# Supplementary Note: Minibinder Mutations Against UPF0102 Protein J4N83_03035

The target is UPF0102 protein J4N83_03035 from a Chloroflexota bacterium.

Target sequence: MTRSRKSLGAFGESYAVALLTRSGYRVLSRNVRLTSGEIDIVARDGETLVFVEVRTRQSDRFGSPEESVTRAKAQRLIDLGHEYVQAHDVTSEEWRIDVVALEVDRKGNVTRADLIKSAVG

Starting binder sequence: MSEEQVKIFKEAAEELSEKVLKEMLRDPKNEKKKFLANGYSKKDYKEKIRFMKKQLKKHKKKRR

Co-folded model of the target and the binder:
């Protein structure tokens, strides 16, 4: 039995939802499970459909989280985007992939929060 | 805002710490400008802020 149902990743996703909402996005869904993987957040920025990848890490351990999404991860996110639009019959709509990069310290403070538009593709 | 969008926001806000809620509520005028610029109604903005303040109050009661 797990005593913690909240992980660093789950906190990061909740923070990202609030951040995106403050930034004017309309968050449509979270943790969308598809055949080839999972999309963290699906949202709209105006009329544009946006798939948001949330990256959260503890700020005191290593290099920067703003380091680019790897080529392999970027391709997987692109594949997920194509799968989503096919599955939801929205292939004619403009879409993009954004990244929310968060650093959180051990006290629960968010020490850095970056919303990176069009971070992939 | 649709009922599902409201639900998603409220569930996320319930998971935020007191410190994060204080940080997000620090400059409500700037947030209002962004909401209105993106086509949200004043009603939607007010409901979001009210809910975040509600969560902040819950944290303060627990801390007592």
């Amino acid at each position: 039995m797990t005593r913690s149902r909240k992980s660093l990743g789950a906190f990061g996703e909740s923070y990202a939802v609030a951040l995106l909402t403050r930034s004017g996005y309309r968050v449509l869904s979270r943790n969308v499970r598809l055949t080839s993987g999972e999309i963290d957040i699906v949202a709209r920025d105006g009329e544009t459909l946006v798939f948001v990848e949330v990256r959260t890490r503890q700020s005191d351990r290593f290099g920067s989280p703003e380091e680019s999404v790897t080529r392999a991860k970027a391709q997987r996110l692109i594949d997920l985007g194509h799968e989503y639009v096919q599955a939801h019959d929205v292939t004619s709509e403009e879409w993009r992939i954004d990244v929310v990069a968060l650093e959180v310290d051990r006290k629960g403070n968010v020490t850095r929060a970056d919303l990176i538009k069009s971070a992939v593709g | 805002m649709s009922e599902e969008q409201v639900k998603i926001f409220k569930e996320a806000a319930e998971e935020l710490s007191e410190k994060v809620l204080k940080e997000m509520l620090r400059d409500p005028k700037n947030e209002k400008k962004k909401f209105l610029a993106n086509g949200y109604s004043k009603k939607d903005y007010k409901e979001k802020i009210r809910f975040m303040k509600k969560q902040l109050k819950k944290h303060k009661k627990k801390r007592r």

Every structure and every binding outcome described here was computed; none was measured.

## K48M

If K48M is tested, it should come out ahead of the parent, by the model's prediction. Residue 48 lies on the binder's fourth helix. The starting design has no reliable modelled pose, so what K48 does at the interface is unknown. In the variant, M48 rests against T21, on a helix of the target. A plausible reason for the gain is that methionine, flexible and uncharged, suits contact with a small residue better than a lysine, whose charge prefers water. With no earlier pose for comparison, that remains an inference. K48M is carried forward into the new parent.

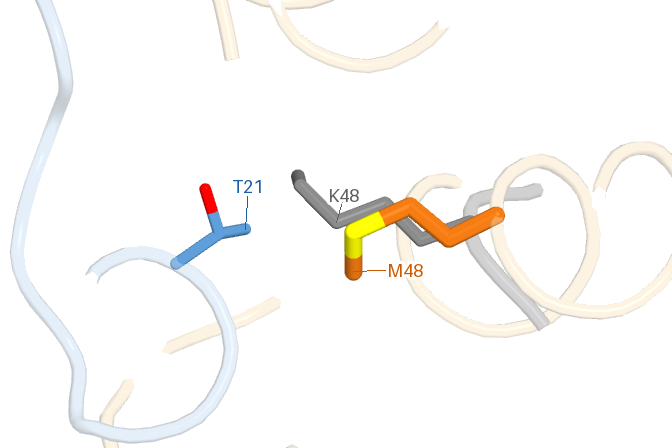
Close-up of K48M beside target residue T21, with the old side chain in gray, the new one in orange and the target in blue. The close-ups each come from a single predicted structure, whose polar contacts are dashed; the text goes by what most predictions agree on, which may be fewer bonds.

## Y40F

Y40F: a worse binder, according to the prediction. Residue 40 is in a binder loop. In the parent, the Y40 side chain hydrogen-bonds to the backbone of target residues T21 and Y25, and also lies against T21. F40 keeps the contact with T21 and adds one with R26, but both hydrogen bonds are gone. Phenylalanine is tyrosine without the hydroxyl, so the likeliest cause is the loss of that polar group, which the extra contact with R26 does not make up for. The parent keeps Y40.

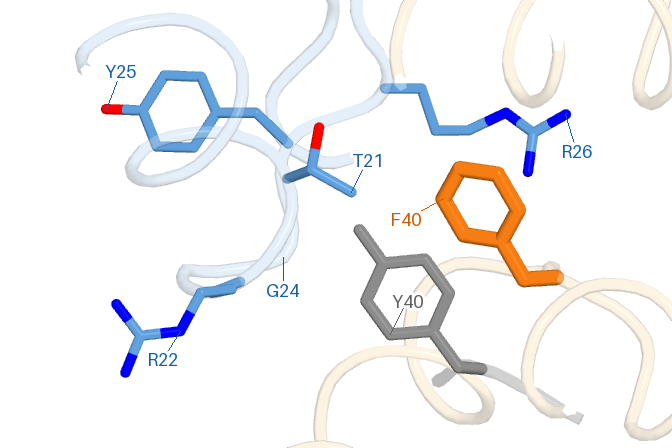
Close-up of Y40F with target residues T21, R22, G24, Y25 and R26.

## F9M with A12L

Here F9M and A12L are examined together. Binding to the target is predicted to be greatly diminished by the pair. Both positions are on the binder's first helix. In the parent, F9 sits against T21, while A12 fits against S14 and V17 of the target. The double variant has no trustworthy modelled pose, so the new contacts cannot be read. One mutation removes an aromatic ring and the other puts a bulkier side chain where a small one had been. Either could be harmful, and this round cannot separate them. The parent is unchanged.

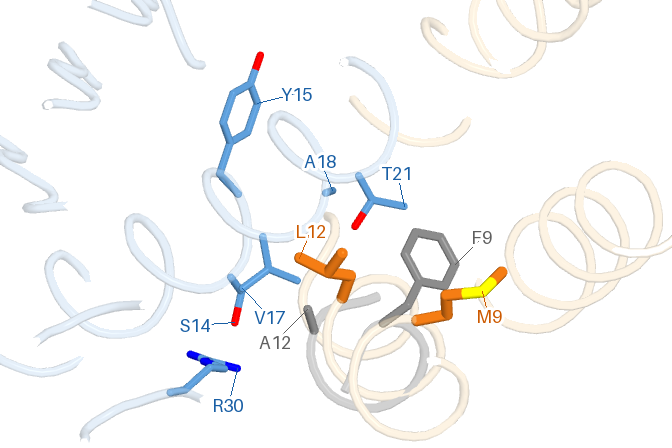
Close-up of F9M and A12L, the variant laid onto the earlier design's pose, with target residues S14, Y15, V17, A18, T21 and R30.

## E15A

The binder with E15A should bind the target less avidly than the parent, as far as the model can tell. Residue 15 is on the first helix, where E15 lies against S14 of the target. After the mutation, A15 makes only slight contact with F11 and S14. Alanine is much shorter than glutamate and carries no charge, so it probably gives up most of what the longer polar side chain offered beside the serine. E15 stays in the parent.

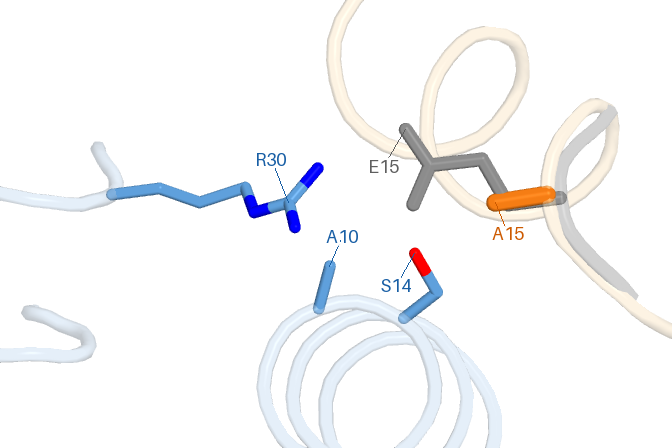
Close-up of E15A with target residues A10, S14 and R30.

## V20A

The complex between the target and the V20A variant is predicted to bind more tightly than the parent's. Residue 20 is on the second helix. V20 touches F11 and Y15 of the target; A20 keeps only Y15. The rest of the interface changes too. M24 now reaches L19 and forms a hydrogen bond from its backbone to R22, and Y40 gains contact with G24, while L16 loses its contact with S14. One inference is that the smaller alanine leaves room for neighbouring residues to settle against the target, repaying the contact lost at position 20. V20A joins the parent.

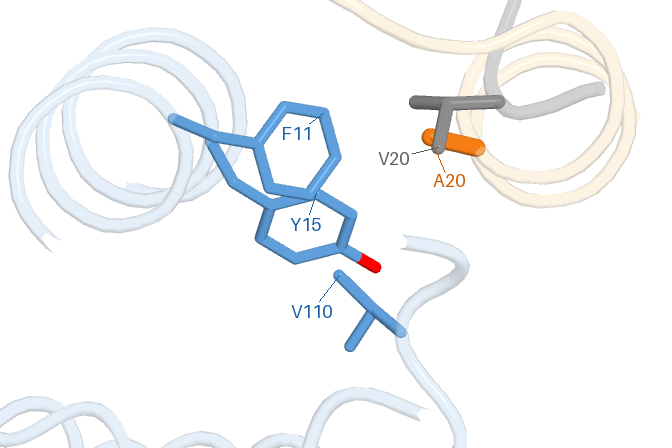
Close-up of V20A with target residues F11, Y15 and V110.

## L16A

If L16A is tested, it should come out far behind the parent, on the computed ranking. Residue 16 sits in the loop after the first helix, and in the parent L16 lies against Y15 of the target. The variant yields no dependable pose, so no replacement contacts can be described. Alanine offers much less greasy surface than leucine, and the loss of that surface beside the tyrosine is a reasonable explanation. L16 is retained.

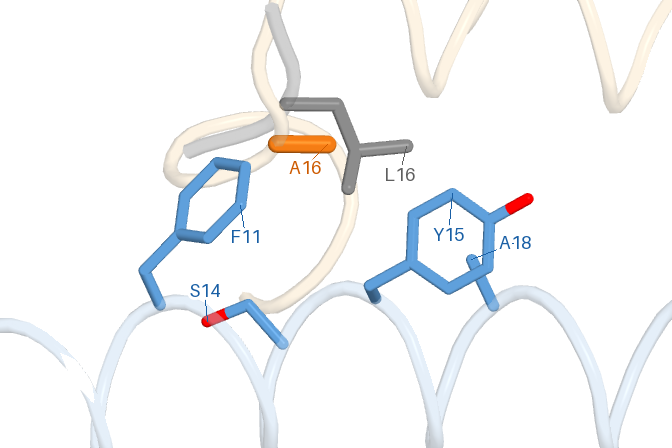
Close-up of L16A with target residues F11, S14, Y15 and A18.

## A12M

A12M: a worse binder, the model predicts. On the first helix, A12 makes a compact contact with S14 and V17. M12 instead meets Y15, A18, L19 and R22, a longer list of partners, but the binder as a whole now adopts a different pose. More contacts at one position therefore do not mean a better complex. Methionine is far larger than alanine, and it may simply not fit in the old arrangement. The parent keeps A12.

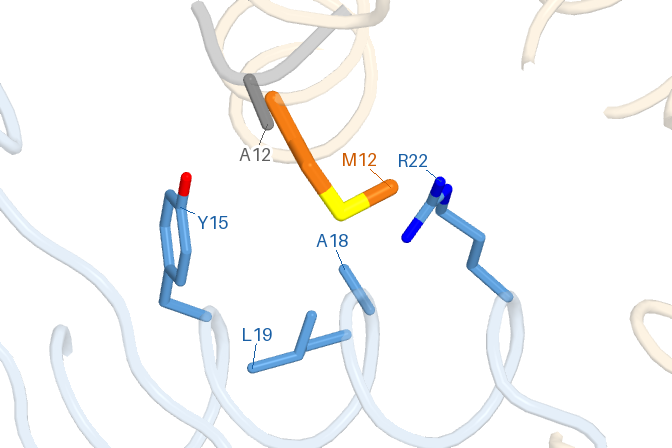
Close-up of A12M, the old binder laid onto the new pose, with target residues Y15, A18, L19 and R22.

## L16F

Here L16F is examined. Binding to the target is predicted to be severely diminished by it. The parent's L16, in the loop between the first two helices, contacts Y15. With phenylalanine in its place, the model finds no convincing pose. Phenylalanine is greasy like leucine, so hydrophobicity alone evidently does not satisfy this position. Its rigid, larger ring may be the difficulty, though without a pose this cannot be checked. The parent is unchanged.

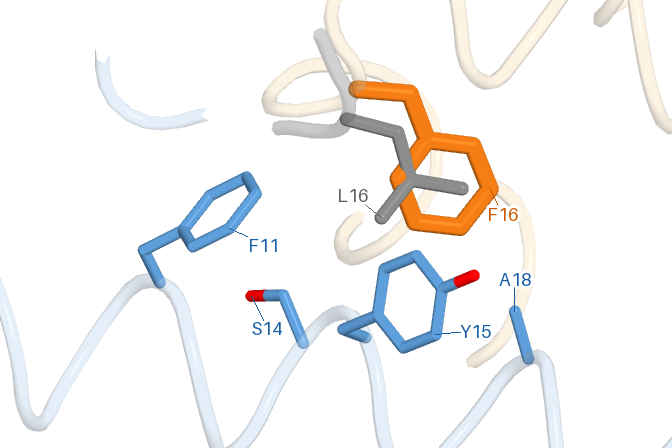
Close-up of L16F with target residues F11, S14, Y15 and A18.

## E23M with E31M

The binder with E23M and E31M should bind the target more avidly than the parent, again as a prediction. Position 23 is on the second helix and position 31 on the third. E23 makes a backbone hydrogen bond to R22 of the target; M23 makes only slight contact with Y15 and R22. E31 both touches R22 and forms a salt bridge with it; M31 keeps the touch without the salt bridge. Elsewhere, N38 gains a backbone hydrogen bond to R26, and M48 gains contact with T21. Those gains may help offset the lost polar links, but the contacts do not fully explain the improvement, and neither mutation can be credited alone. Both enter the parent.

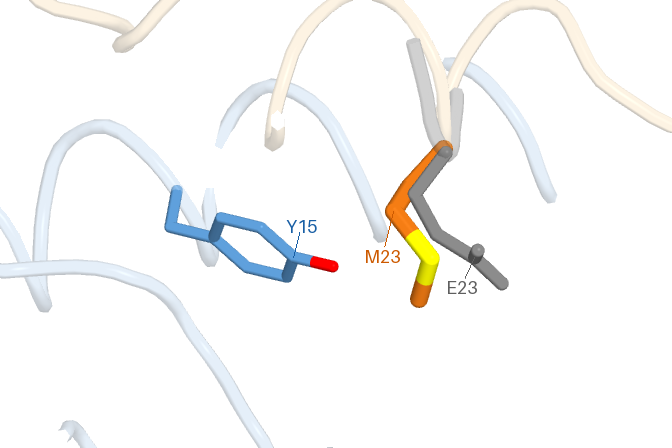
Close-up of E23M with target residue Y15.

## L16F in the M23/M31 parent

The complex between the target and the L16F variant is predicted to bind far less tightly than the parent's. This is the same substitution as before, now made in a binder that carries M23 and M31. L16 again contacts Y15 in the parent, and F16 again leaves the model without a credible pose. The changed surroundings do not rescue the larger aromatic side chain, which is consistent with a problem of size or shape at the position itself. L16 remains.

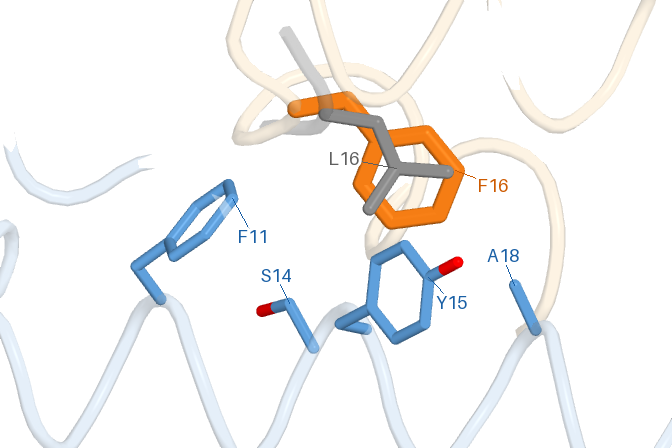
Close-up of L16F in the later parent, with target residues F11, S14, Y15 and A18.

## M31R

If M31R is tested, it should come out far behind the parent, in the model's estimate. On the third helix, M31 lies against the target's R22, and R31 still does. What changes is the charge: two arginines, both positive, now face each other, and their repulsion is the likely cause. Other contacts disappear as well. I8 no longer touches V27 or L28, and N38 loses its backbone hydrogen bond to R26. The parent keeps M31.

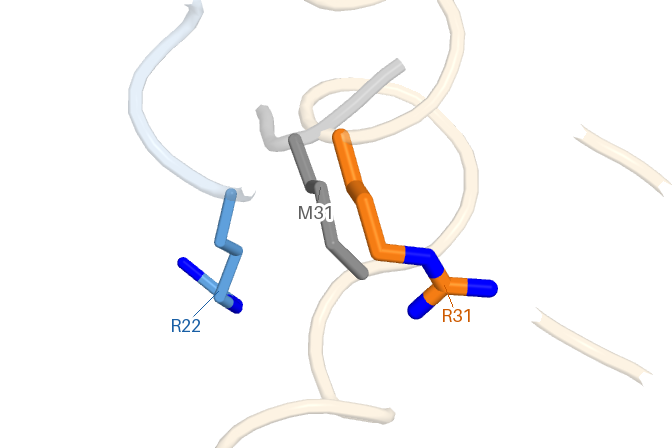
Close-up of M31R with target residue R22.

## A12M with F35Y

A12M with F35Y: a far worse binder, by prediction. A12, on the first helix, contacts S14 and V17 in the parent; F35, on the third helix, contacts T21 and R22. The double variant has no reliable pose, so neither new side chain can be placed. A12M alone was already predicted to be harmful in an earlier parent, so it may well contribute here. Whether the hydroxyl added by F35Y does harm, does nothing or even helps cannot be told from this round. Both parent residues stay.

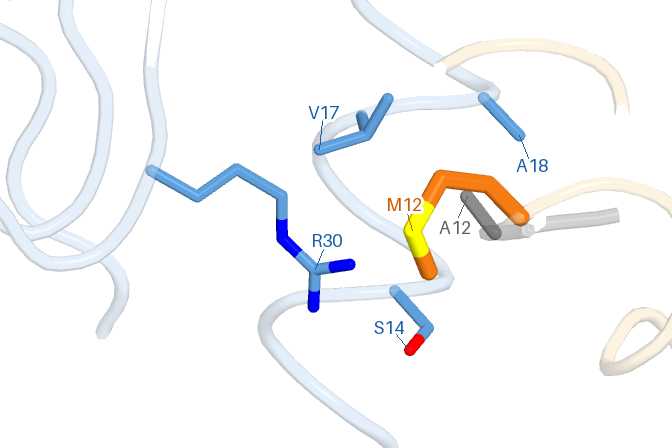
Close-up of A12M with target residues S14, V17, A18 and R30.

## M1N with F35L

Here M1N and F35L are examined together. Binding to the target is predicted to be strongly enhanced by the pair. Residue 1, in the loop at the start of the chain, makes slight contact with R26 both before and after the change. At position 35, F35 touches T21 and R22, whereas L35 touches only T21. Q5, itself unmutated, gains a hydrogen bond to R26. That new bond may help, but the contacts do not account for so large a gain, and the credit cannot be divided between the two mutations. Both are carried into the parent.

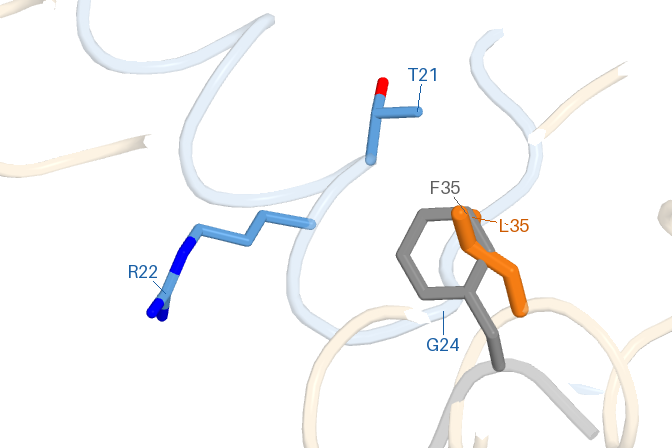
Close-up of F35L with target residues T21, R22 and G24.

## F9W with A20K

The binder with F9W and A20K should bind the target far less avidly than the parent, the model suggests. F9, on the first helix, sits against A18 and T21; W9 turns up against F11 and Y15 instead. On the second helix, A20 contacts Y15, while K20 has no lasting contact with the target. The whole pose differs from the parent's. A bulkier ring and a long charged side chain are both plausible causes, and the round does not isolate either. The parent keeps F9 and A20.

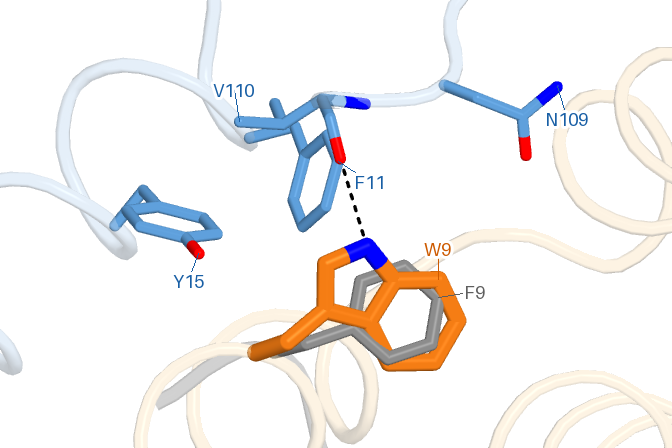
Close-up of F9W, the old binder laid onto the new pose, with target residues F11, Y15, N109 and V110.

## M24D with D27N

The complex between the target and the M24D, D27N variant is predicted to bind far less tightly than the parent's. M24, on the second helix, touches Y15, A18, L19 and R22 and makes a backbone hydrogen bond to R22. D24 gains a hydrogen bond to Y15 and a salt bridge with R22, but loses that backbone bond and the contacts with A18 and L19. In the following loop, D27 only grazes R22, and N27 does not hold even that. I8 also loses V27 and L28, and Q5 trades its bond to R26 for one to the backbone of V27, while L35 gains R22. Swapping a greasy side chain for a charged one beside A18 and L19 probably costs more than the salt bridge returns, although D27N may share the blame. The parent is unchanged.

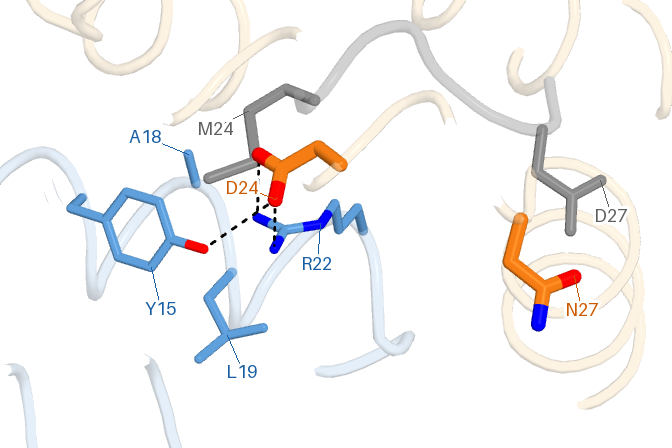
Close-up of M24D and D27N with target residues Y15, A18, L19 and R22.

## E15L

If E15L is tested, it should come out far behind the parent, according to the computed outcome. E15 lies against S14; L15 loses that contact and merely grazes A10 as the pose shifts. I8 loses L28, and R26 of the binder loses its backbone hydrogen bond to the target's R22. Leucine has size but no polarity, so bulk alone does not appear to replace glutamate here. E15 stays.

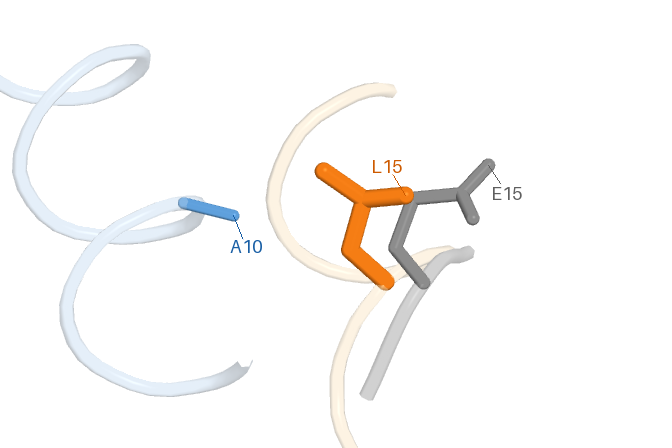
Close-up of E15L, the old binder laid onto the new pose, with target residue A10.

## Final design

The best design overall is the parent that emerged from the M1N and F35L round. It carries M1N, V20A, E23M, E31M, F35L and K48M, and is predicted to bind far better than the starting design.

Final binder sequence: NSEEQVKIFKEAAEELSEKALKMMLRDPKNMKKKLLANGYSKKDYKEMIRFMKKQLKKHKKKRR

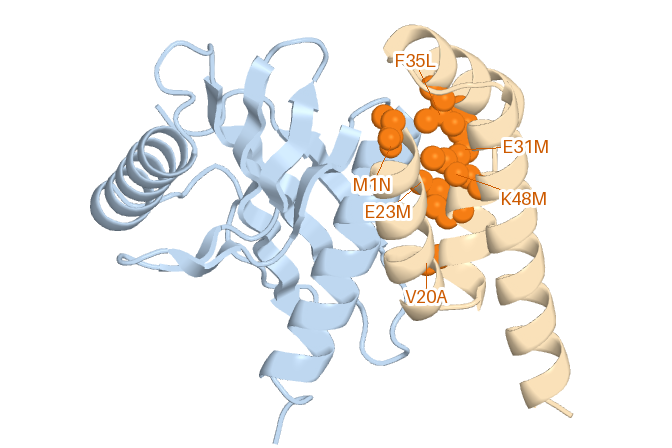
The whole final complex, with the target in pale blue, the binder in pale orange and the side chains that differ from the start shown as orange spheres.

## What this target wants from a binder

The predictions favor a binder that covers the target's helix from S14 to R22 with mostly uncharged side chains of closely matched size, and adds a few polar links toward R26.

Position 16 is the most demanding: leucine is favored beside Y15, and both alanine and phenylalanine are predicted to fail badly. Position 12 favors small alanine against S14 and V17; methionine is worse alone, and leucine failed in company with F9M. Position 20 also favors alanine over valine, while lysine failed alongside F9W. At position 9, phenylalanine is the safest choice near A18 and T21, though its replacements were tried only in pairs.

Around R22, methionine at 31 is clearly preferred to arginine, so added positive charge is best avoided there. Its advantage over glutamate is less certain, because E31M came with E23M. Methionine at 24 appears to suit A18 and L19, with the doubt that M24D came with D27N. Methionine at 48 is favored over lysine near T21, and leucine at 35 looks favorable there, though it arrived with M1N.

Polar groups still matter in particular places. Position 40 favors tyrosine, whose hydroxyl appears to earn its keep, and position 15 favors glutamate beside S14 over either alanine or leucine. Q5, which bonds to R26, and I8, which lies against V27 and L28, look worth preserving, but neither was itself mutated.